# Editing a minibinder against an Aquimarina DUF1508 domain-containing protein

Target, the DUF1508 sequence: MFYIEKDQNDNYVFHLKSDDKHTIASSKPYSDLSAINKEIDYVAQNTNLDRIYERKTTKNGQFYFNILDQELQTAAASQLYNSKAGLENGIKAAKEFAKQHQIKKVF

Starting binder, 85 residues: MRVFFIPNPKDVFKAKQILLENGFQAELILLPPSVRSVKKDGKSRKKKFEKNVLVVTVEPPEGKTEEDAVKLLKEYGIEVLVVEQ

The site lay across the target's strands and adjoining loops. From the binder's first helix, Phe13 sat among target Ser27, Lys28, Thr74, Ala76 and Ala77, while Leu20 rested against target Tyr64 and Leu80. Binder Leu30, Lys51, Asn52 and Leu54 gathered around the target stretch from Glu5 to Gln8.

All structures and outcomes here were computed, with each ranking decided by prediction rather than experiment.

## Step 1: Glu21→Tyr, Gln25→Phe and Glu27→His

These three edits ranked worse than the start. Binder Glu21, in the first helix, had shared a backbone hydrogen bond with target Lys59. On the second strand, Gln25 had hydrogen-bonded to the backbone of target Leu80, and Glu27 to target Ser26. The aromatic variant could not be placed reliably, and no single edit could be blamed.

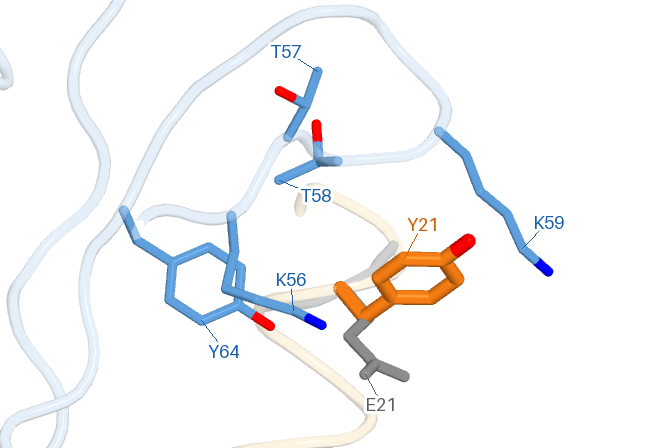
Glu21→Tyr, with the old side chain gray, the new one orange, and target residues, including Lys59 and Tyr64, blue. Only one of the repeated predictions is pictured each time, with dashes for its possible hydrogen bonds; the text goes by what most predictions agree on, which may be fewer bonds.

## Step 2: Leu20→Gln, Phe24→Val and Leu54→Phe

The ranking stayed about level, and the start remained the working design. Binder Gln20 gave up target Tyr64 but kept Leu80 and hydrogen-bonded to the Ser78 backbone. On the fifth strand, Phe54 exchanged target Pro29 for Glu5 and Lys6, while loop residue Val24 stayed peripheral. Binder Asn22 gained a hydrogen bond as Lys16, Gln17 and Glu27 lost theirs, so gains and losses may have cancelled.

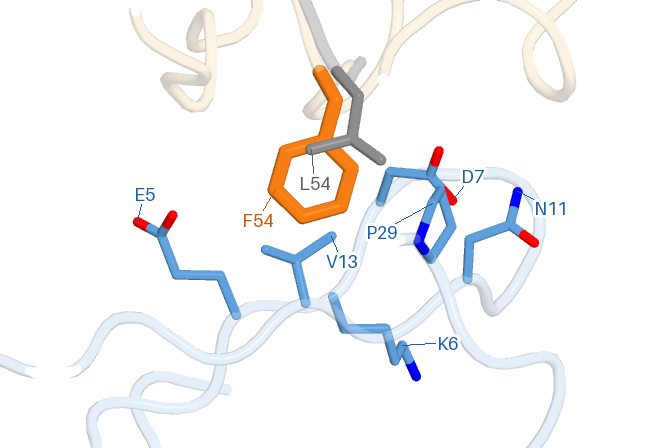
Leu54→Phe with target Glu5, Lys6, Asp7, Val13 and Pro29.

## Step 3: Leu20→Lys

This edit was predicted to weaken binding severely. Leucine had lain against target Tyr64 and Leu80, whereas lysine gave no dependable binding arrangement. Since neutral glutamine had been tolerated alongside other edits, the likely difficulty was placing a charge against this nonpolar patch.

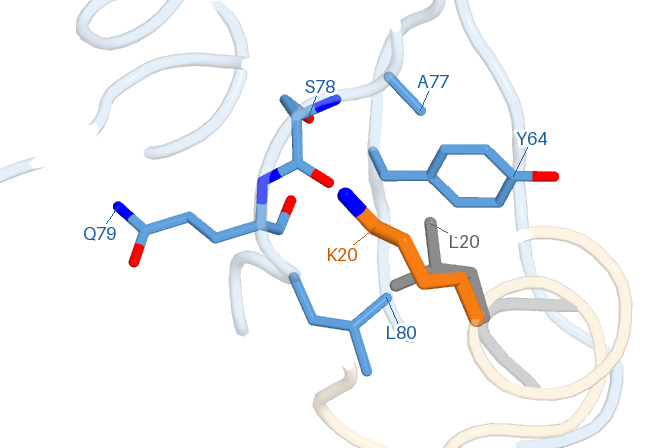
Leu20→Lys laid onto the earlier design's pose, with target Tyr64, Ser78 and Leu80.

## Step 4: Phe24→Gly

Predicted binding was essentially unchanged, and the edit was not kept. Like phenylalanine, glycine only grazed target Leu80, suggesting that the ring had contributed little. Elsewhere, binder Asn22 gained a hydrogen bond to target Lys59, and binder Leu30 lost its packing against target Lys6.

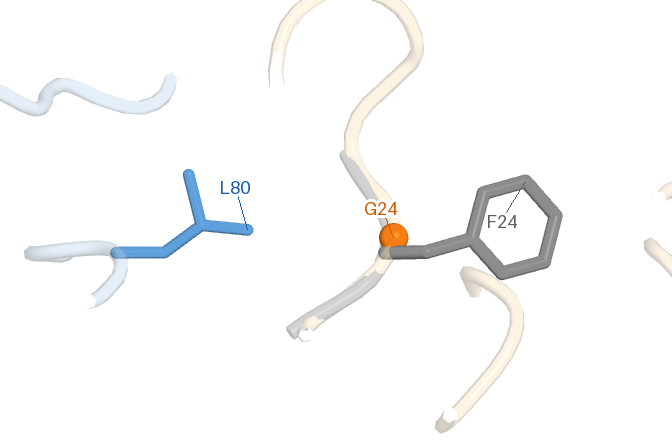
Phe24→Gly with target Leu80.

## Step 5: Phe13→Met

The methionine variant ranked worse. The original ring had spanned target Ser27 and Lys28 on one side and Thr74, Ala76 and Ala77 on the other, and without it the binder's placement became uncertain. Methionine is also hydrophobic, so the ring's broad, rigid shape probably mattered.

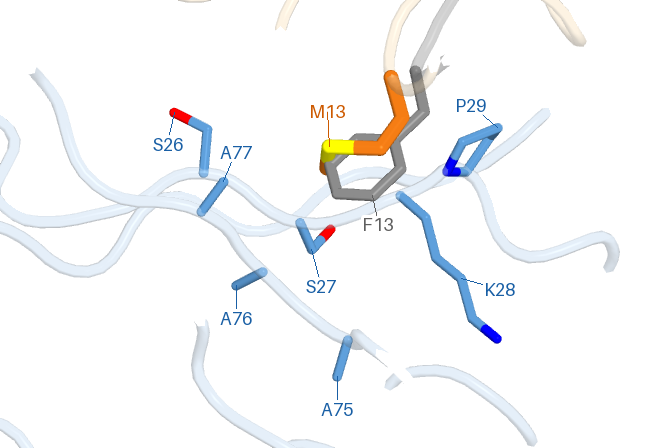
Phe13→Met with target Ser27, Lys28, Ala76 and Ala77.

## Step 6: Gln17→Asn, Phe24→His and Leu28→Phe

Together these edits were predicted to impair binding. Binder Gln17 had hydrogen-bonded to target Asn66, and binder Leu28, on the second strand, had lightly brushed target His15, Ser26 and Ser27. A shorter amide or a bulkier strand residue might have fitted poorly, but no trustworthy complex emerged to settle the matter.

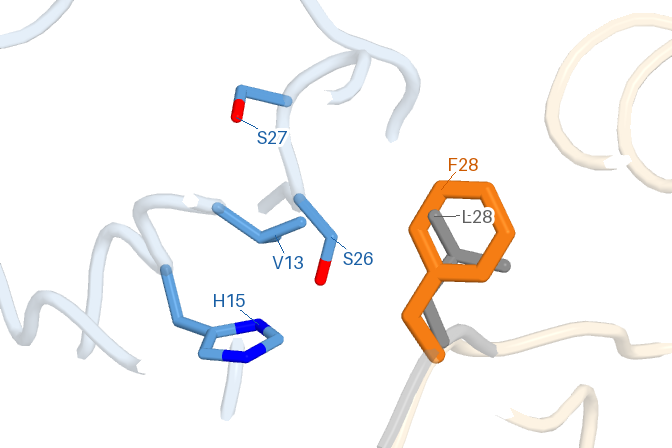
Leu28→Phe with target Val13, His15, Ser26 and Ser27.

## Step 7: Phe13→Glu, Glu21→Gln and Leu28→Asp

This combination ranked far worse. Carboxylates replaced both the ring beside target Ala76 and Ala77 and the leucine near target Ser26, and the binder found no reliable position. The cost of stripping water from these charges was a plausible cause, although this step did not separate the three edits.

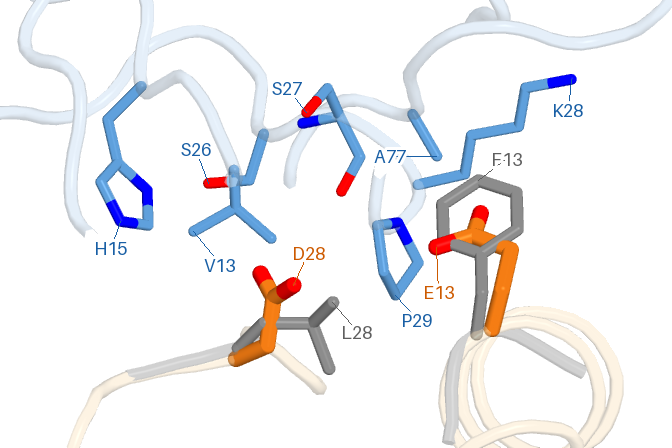
Phe13→Glu and Leu28→Asp laid onto the earlier design's pose, with target His15, Ser26, Lys28 and Ala77.

## Step 8: Gln17→Met, Asn22→Ile and Leu28→Arg

Binding was predicted to weaken. Methionine could not reproduce glutamine's hydrogen bond to target Asn66, isoleucine removed a helix amide near target Lys59, and arginine put a long, charged chain where leucine had approached target Ser26. The new complex was too uncertain to show which mattered.

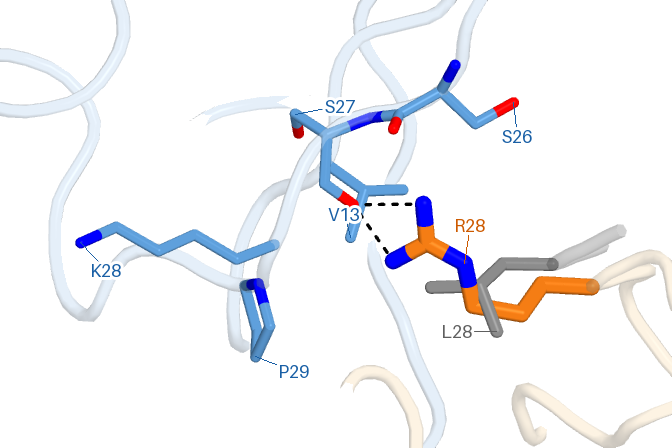
Leu28→Arg with target Val13, Ser26, Ser27 and Lys28.

## Step 9: Leu28→Asp

On its own, this edit ranked far worse. Leucine's faint contacts with target His15, Ser26 and Ser27 did not explain so large an effect, and the aspartate variant had no credible placement. A partly buried charge, or aspartate's poor fit to strand geometry, could have been responsible.

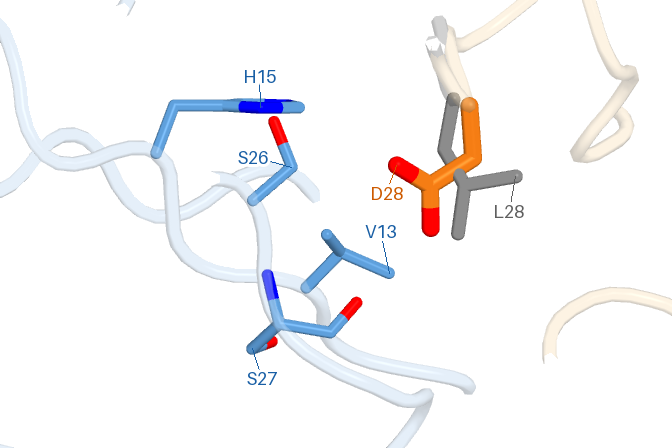
Leu28→Asp with target Val13, His15, Ser26 and Ser27.

## Step 10: Lys16→Phe, Phe24→Tyr and Asn52→Pro

These edits were predicted to strengthen binding greatly, and the variant became the working design. In the helix, Phe16 gave up lysine's hydrogen bond to the backbone of target Ala77 but packed against both Ala77 and Ser26. Pro52 preserved the backbone hydrogen bond with target Gln8 and may have stiffened its loop, while Tyr24 remained marginal.

Binder Leu28 also settled against target Ser26, binder Phe13 traded target Ala77 for Pro29, and binder Gln17 and Glu27 lost their hydrogen bonds. Broader nonpolar packing offered a reasonable explanation, though no edit was tested alone.

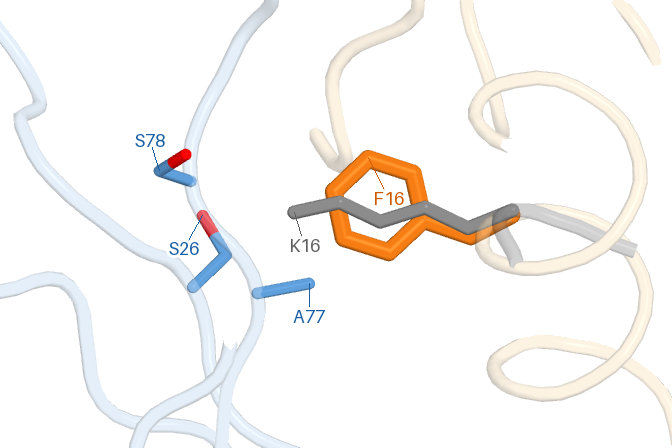
Lys16→Phe with target Ser26, Ala77 and Ser78.

## Step 11: Glu21→Ala, Ala26→Ile and Pro61→Met

Against the new working design, this variant ranked far worse. Glu21 had leaned on target Tyr64, whereas Ala21 made only a backbone hydrogen bond with target Lys59. Ile26 made no lasting contact, and loop residue Met61 merely skimmed target Gln62. Binder Phe16 lost target Ser26 and binder Gln25 lost target Leu80, suggesting a wider loosening.

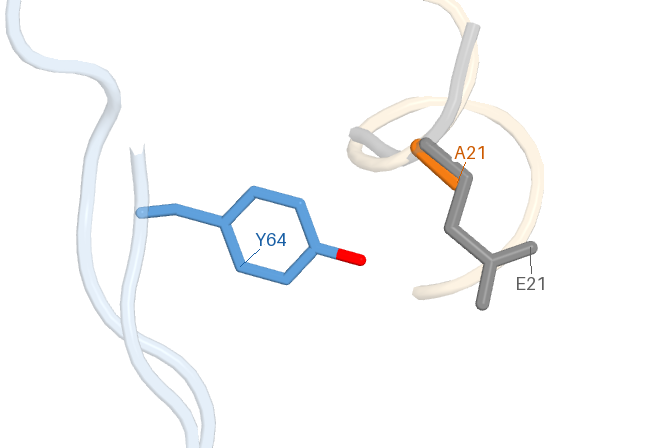
Glu21→Ala with target Tyr64.

## Step 12: Leu28→Trp, Val53→Ala and Leu54→Ala

The set was predicted to impair binding. Trp28 exchanged leucine's contact with target Ser26 for packing against Val13 and a hydrogen bond to the Ser27 backbone. The alanines gave up packing against target Gln8 and Val13, although binder Ala54 gained a backbone hydrogen bond to Gln8. Trimming the fifth strand may have cost more than the indole supplied.

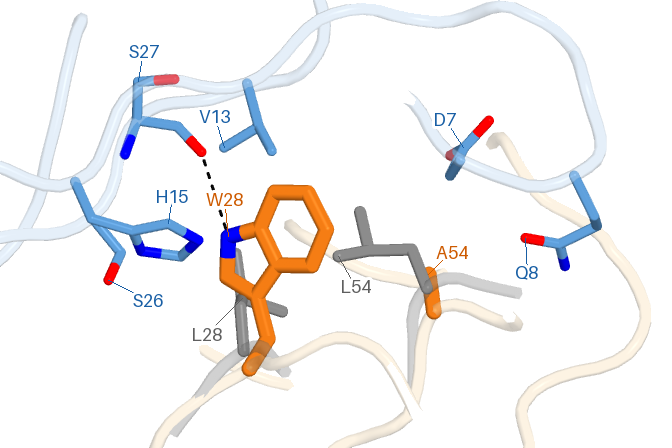
Leu28→Trp and Leu54→Ala with target Gln8, Val13, Ser26 and Ser27.

## Step 13: Leu54→Arg

Arginine was predicted to improve binding and joined the working design. It retained leucine's contact with target Val13, added packing and a salt bridge with target Glu5, and made a backbone hydrogen bond to target Gln8. Its aliphatic stem apparently stood in for leucine while its charged tip reached the nearby acid.

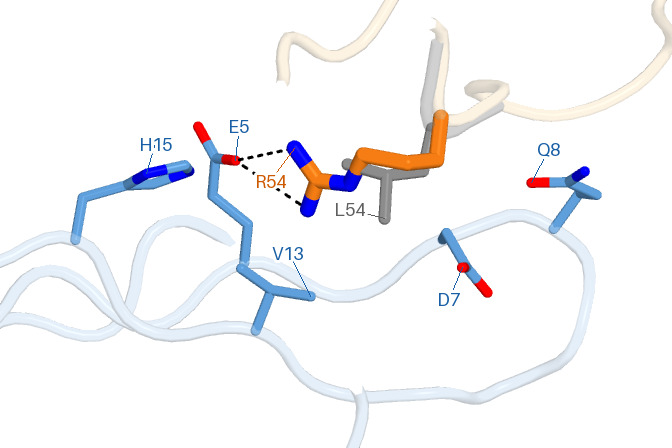
Leu54→Arg with target Glu5, Asp7, Gln8 and Val13.

## Step 14: Gln17→Asp, Glu21→Asp and Lys51→Ser

A large loss of predicted binding followed. In the working design, Gln17 had glanced off target Thr74, Glu21 had shared a backbone hydrogen bond with target Lys59, and loop residue Lys51 had rested on target Gln8. The variant's contacts could not be assigned reliably. Shorter side chains, or aspartate's tendency to destabilize helices, might have contributed.

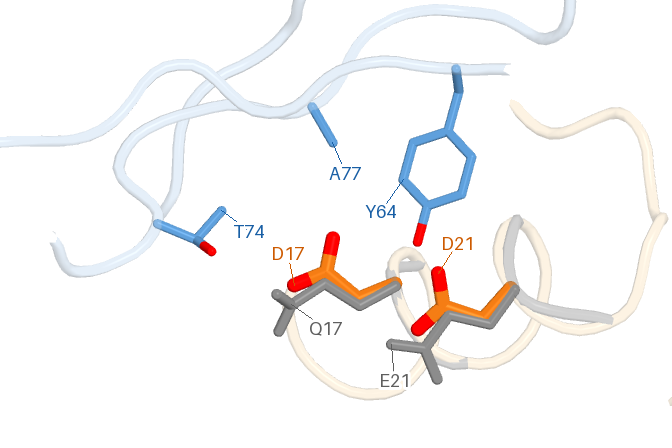
Glu21→Asp and Gln17→Asp laid onto the earlier design's pose, with target Tyr64, Thr74 and Ala77.

## Step 15: Phe4→Arg, Ile29→Gly and Val35→Pro

This variant ranked better, and all three edits were carried forward. None of these strand positions held a persistent target contact before or after. Binder Val12 gained packing against target Pro29 and binder Glu21 hydrogen-bonded to target Tyr64, while Arg54 lost its packing with target Glu5 but kept the salt bridge. The benefit was presumably indirect, and the contacts did not reveal its source.

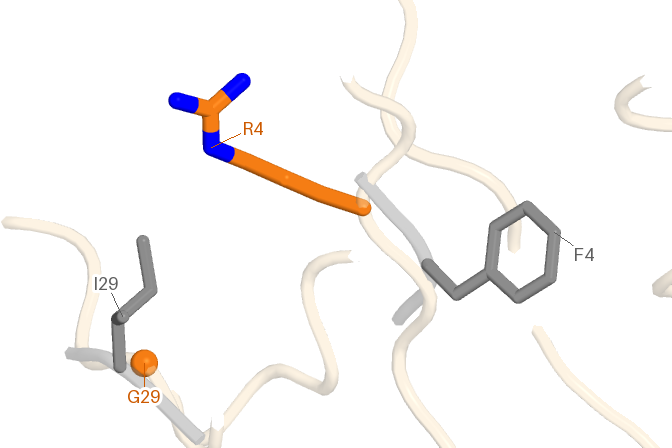
Phe4→Arg and Ile29→Gly, with no target residue close enough to be drawn.

## Step 16: Tyr24→Lys

The edit made no clear difference to the ranking, so tyrosine stayed. Both residues lay at the fringe of target Leu80. Together with the glycine result, this suggested that the gain in step 10 owed little to position 24.

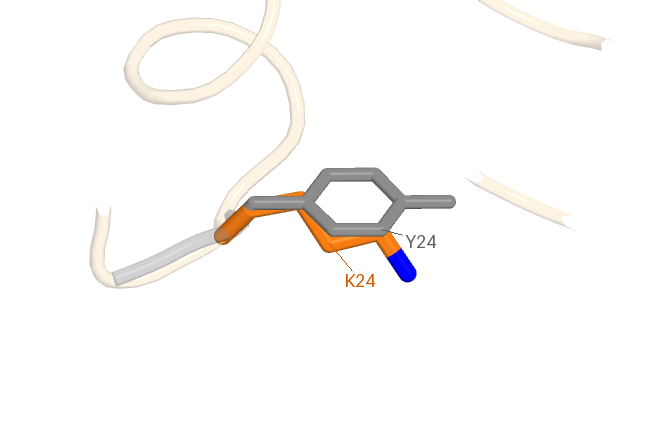
Tyr24→Lys, with no target residue near enough to appear.

## Step 17: Phe13→Gln, Gly23→Asn and Arg54→Val

These edits were predicted to weaken binding sharply. They removed the ring lying between target Lys28 and Ala76 and the charge paired with target Glu5, and replaced a flexible loop glycine near target Gln62. No convincing complex remained, and any of the three could have contributed.

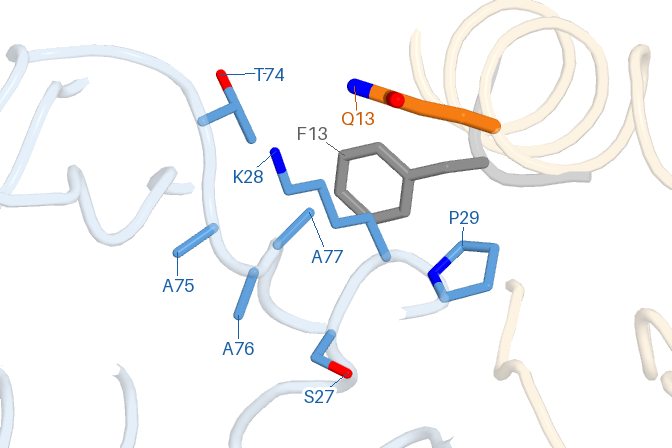
Phe13→Gln with target Ser27, Lys28, Thr74, Ala76 and Ala77.

## Step 18: Gln25→Ser

Serine ranked about the same and was not adopted. Glutamine had packed against target Leu80, which the shorter side chain scarcely reached, so this contact appeared dispensable.

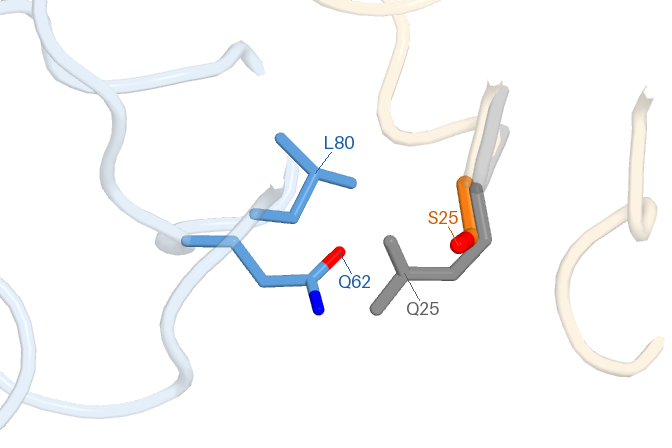
Gln25→Ser with target Gln62 and Leu80.

## The final design

The best design was the one from step 15, which ranked far better than the start and had a confidently predicted interface. It carried Phe4→Arg, Lys16→Phe, Phe24→Tyr, Ile29→Gly, Val35→Pro, Asn52→Pro and Leu54→Arg.

Final sequence: MRVRFIPNPKDVFKAFQILLENGYQAELGLLPPSPRSVKKDGKSRKKKFEKPVRVVTVEPPEGKTEEDAVKLLKEYGIEVLVVEQ

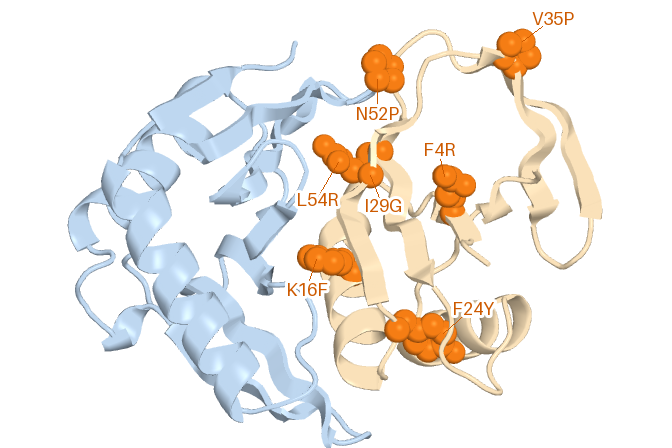
The final complex, with the target pale blue, the binder pale orange, and side chains that differ from the start as orange spheres.

## What the target wanted from a binder

On the binder's helix, the predictions favored phenylalanine at position 13, between target Lys28 and Ala76, and an uncharged residue such as leucine at 20, against target Leu80. Phenylalanine at 16, over target Ser26 and Ala77, and proline at 52, bonded through its backbone to target Gln8, were favored as part of one combination. On the strands, the predictions favored leucine at 28 and arginine at 54, which covered target Val13 while pairing with target Glu5. Every variant that replaced binder Glu21 ranked lower, though always alongside other edits.

Binder position 24 accepted very different side chains, and 25 tolerated serine. The clearest changes to avoid, as predicted from single edits, were lysine at 20, aspartate at 28 and, less severely, methionine in place of the ring at 13.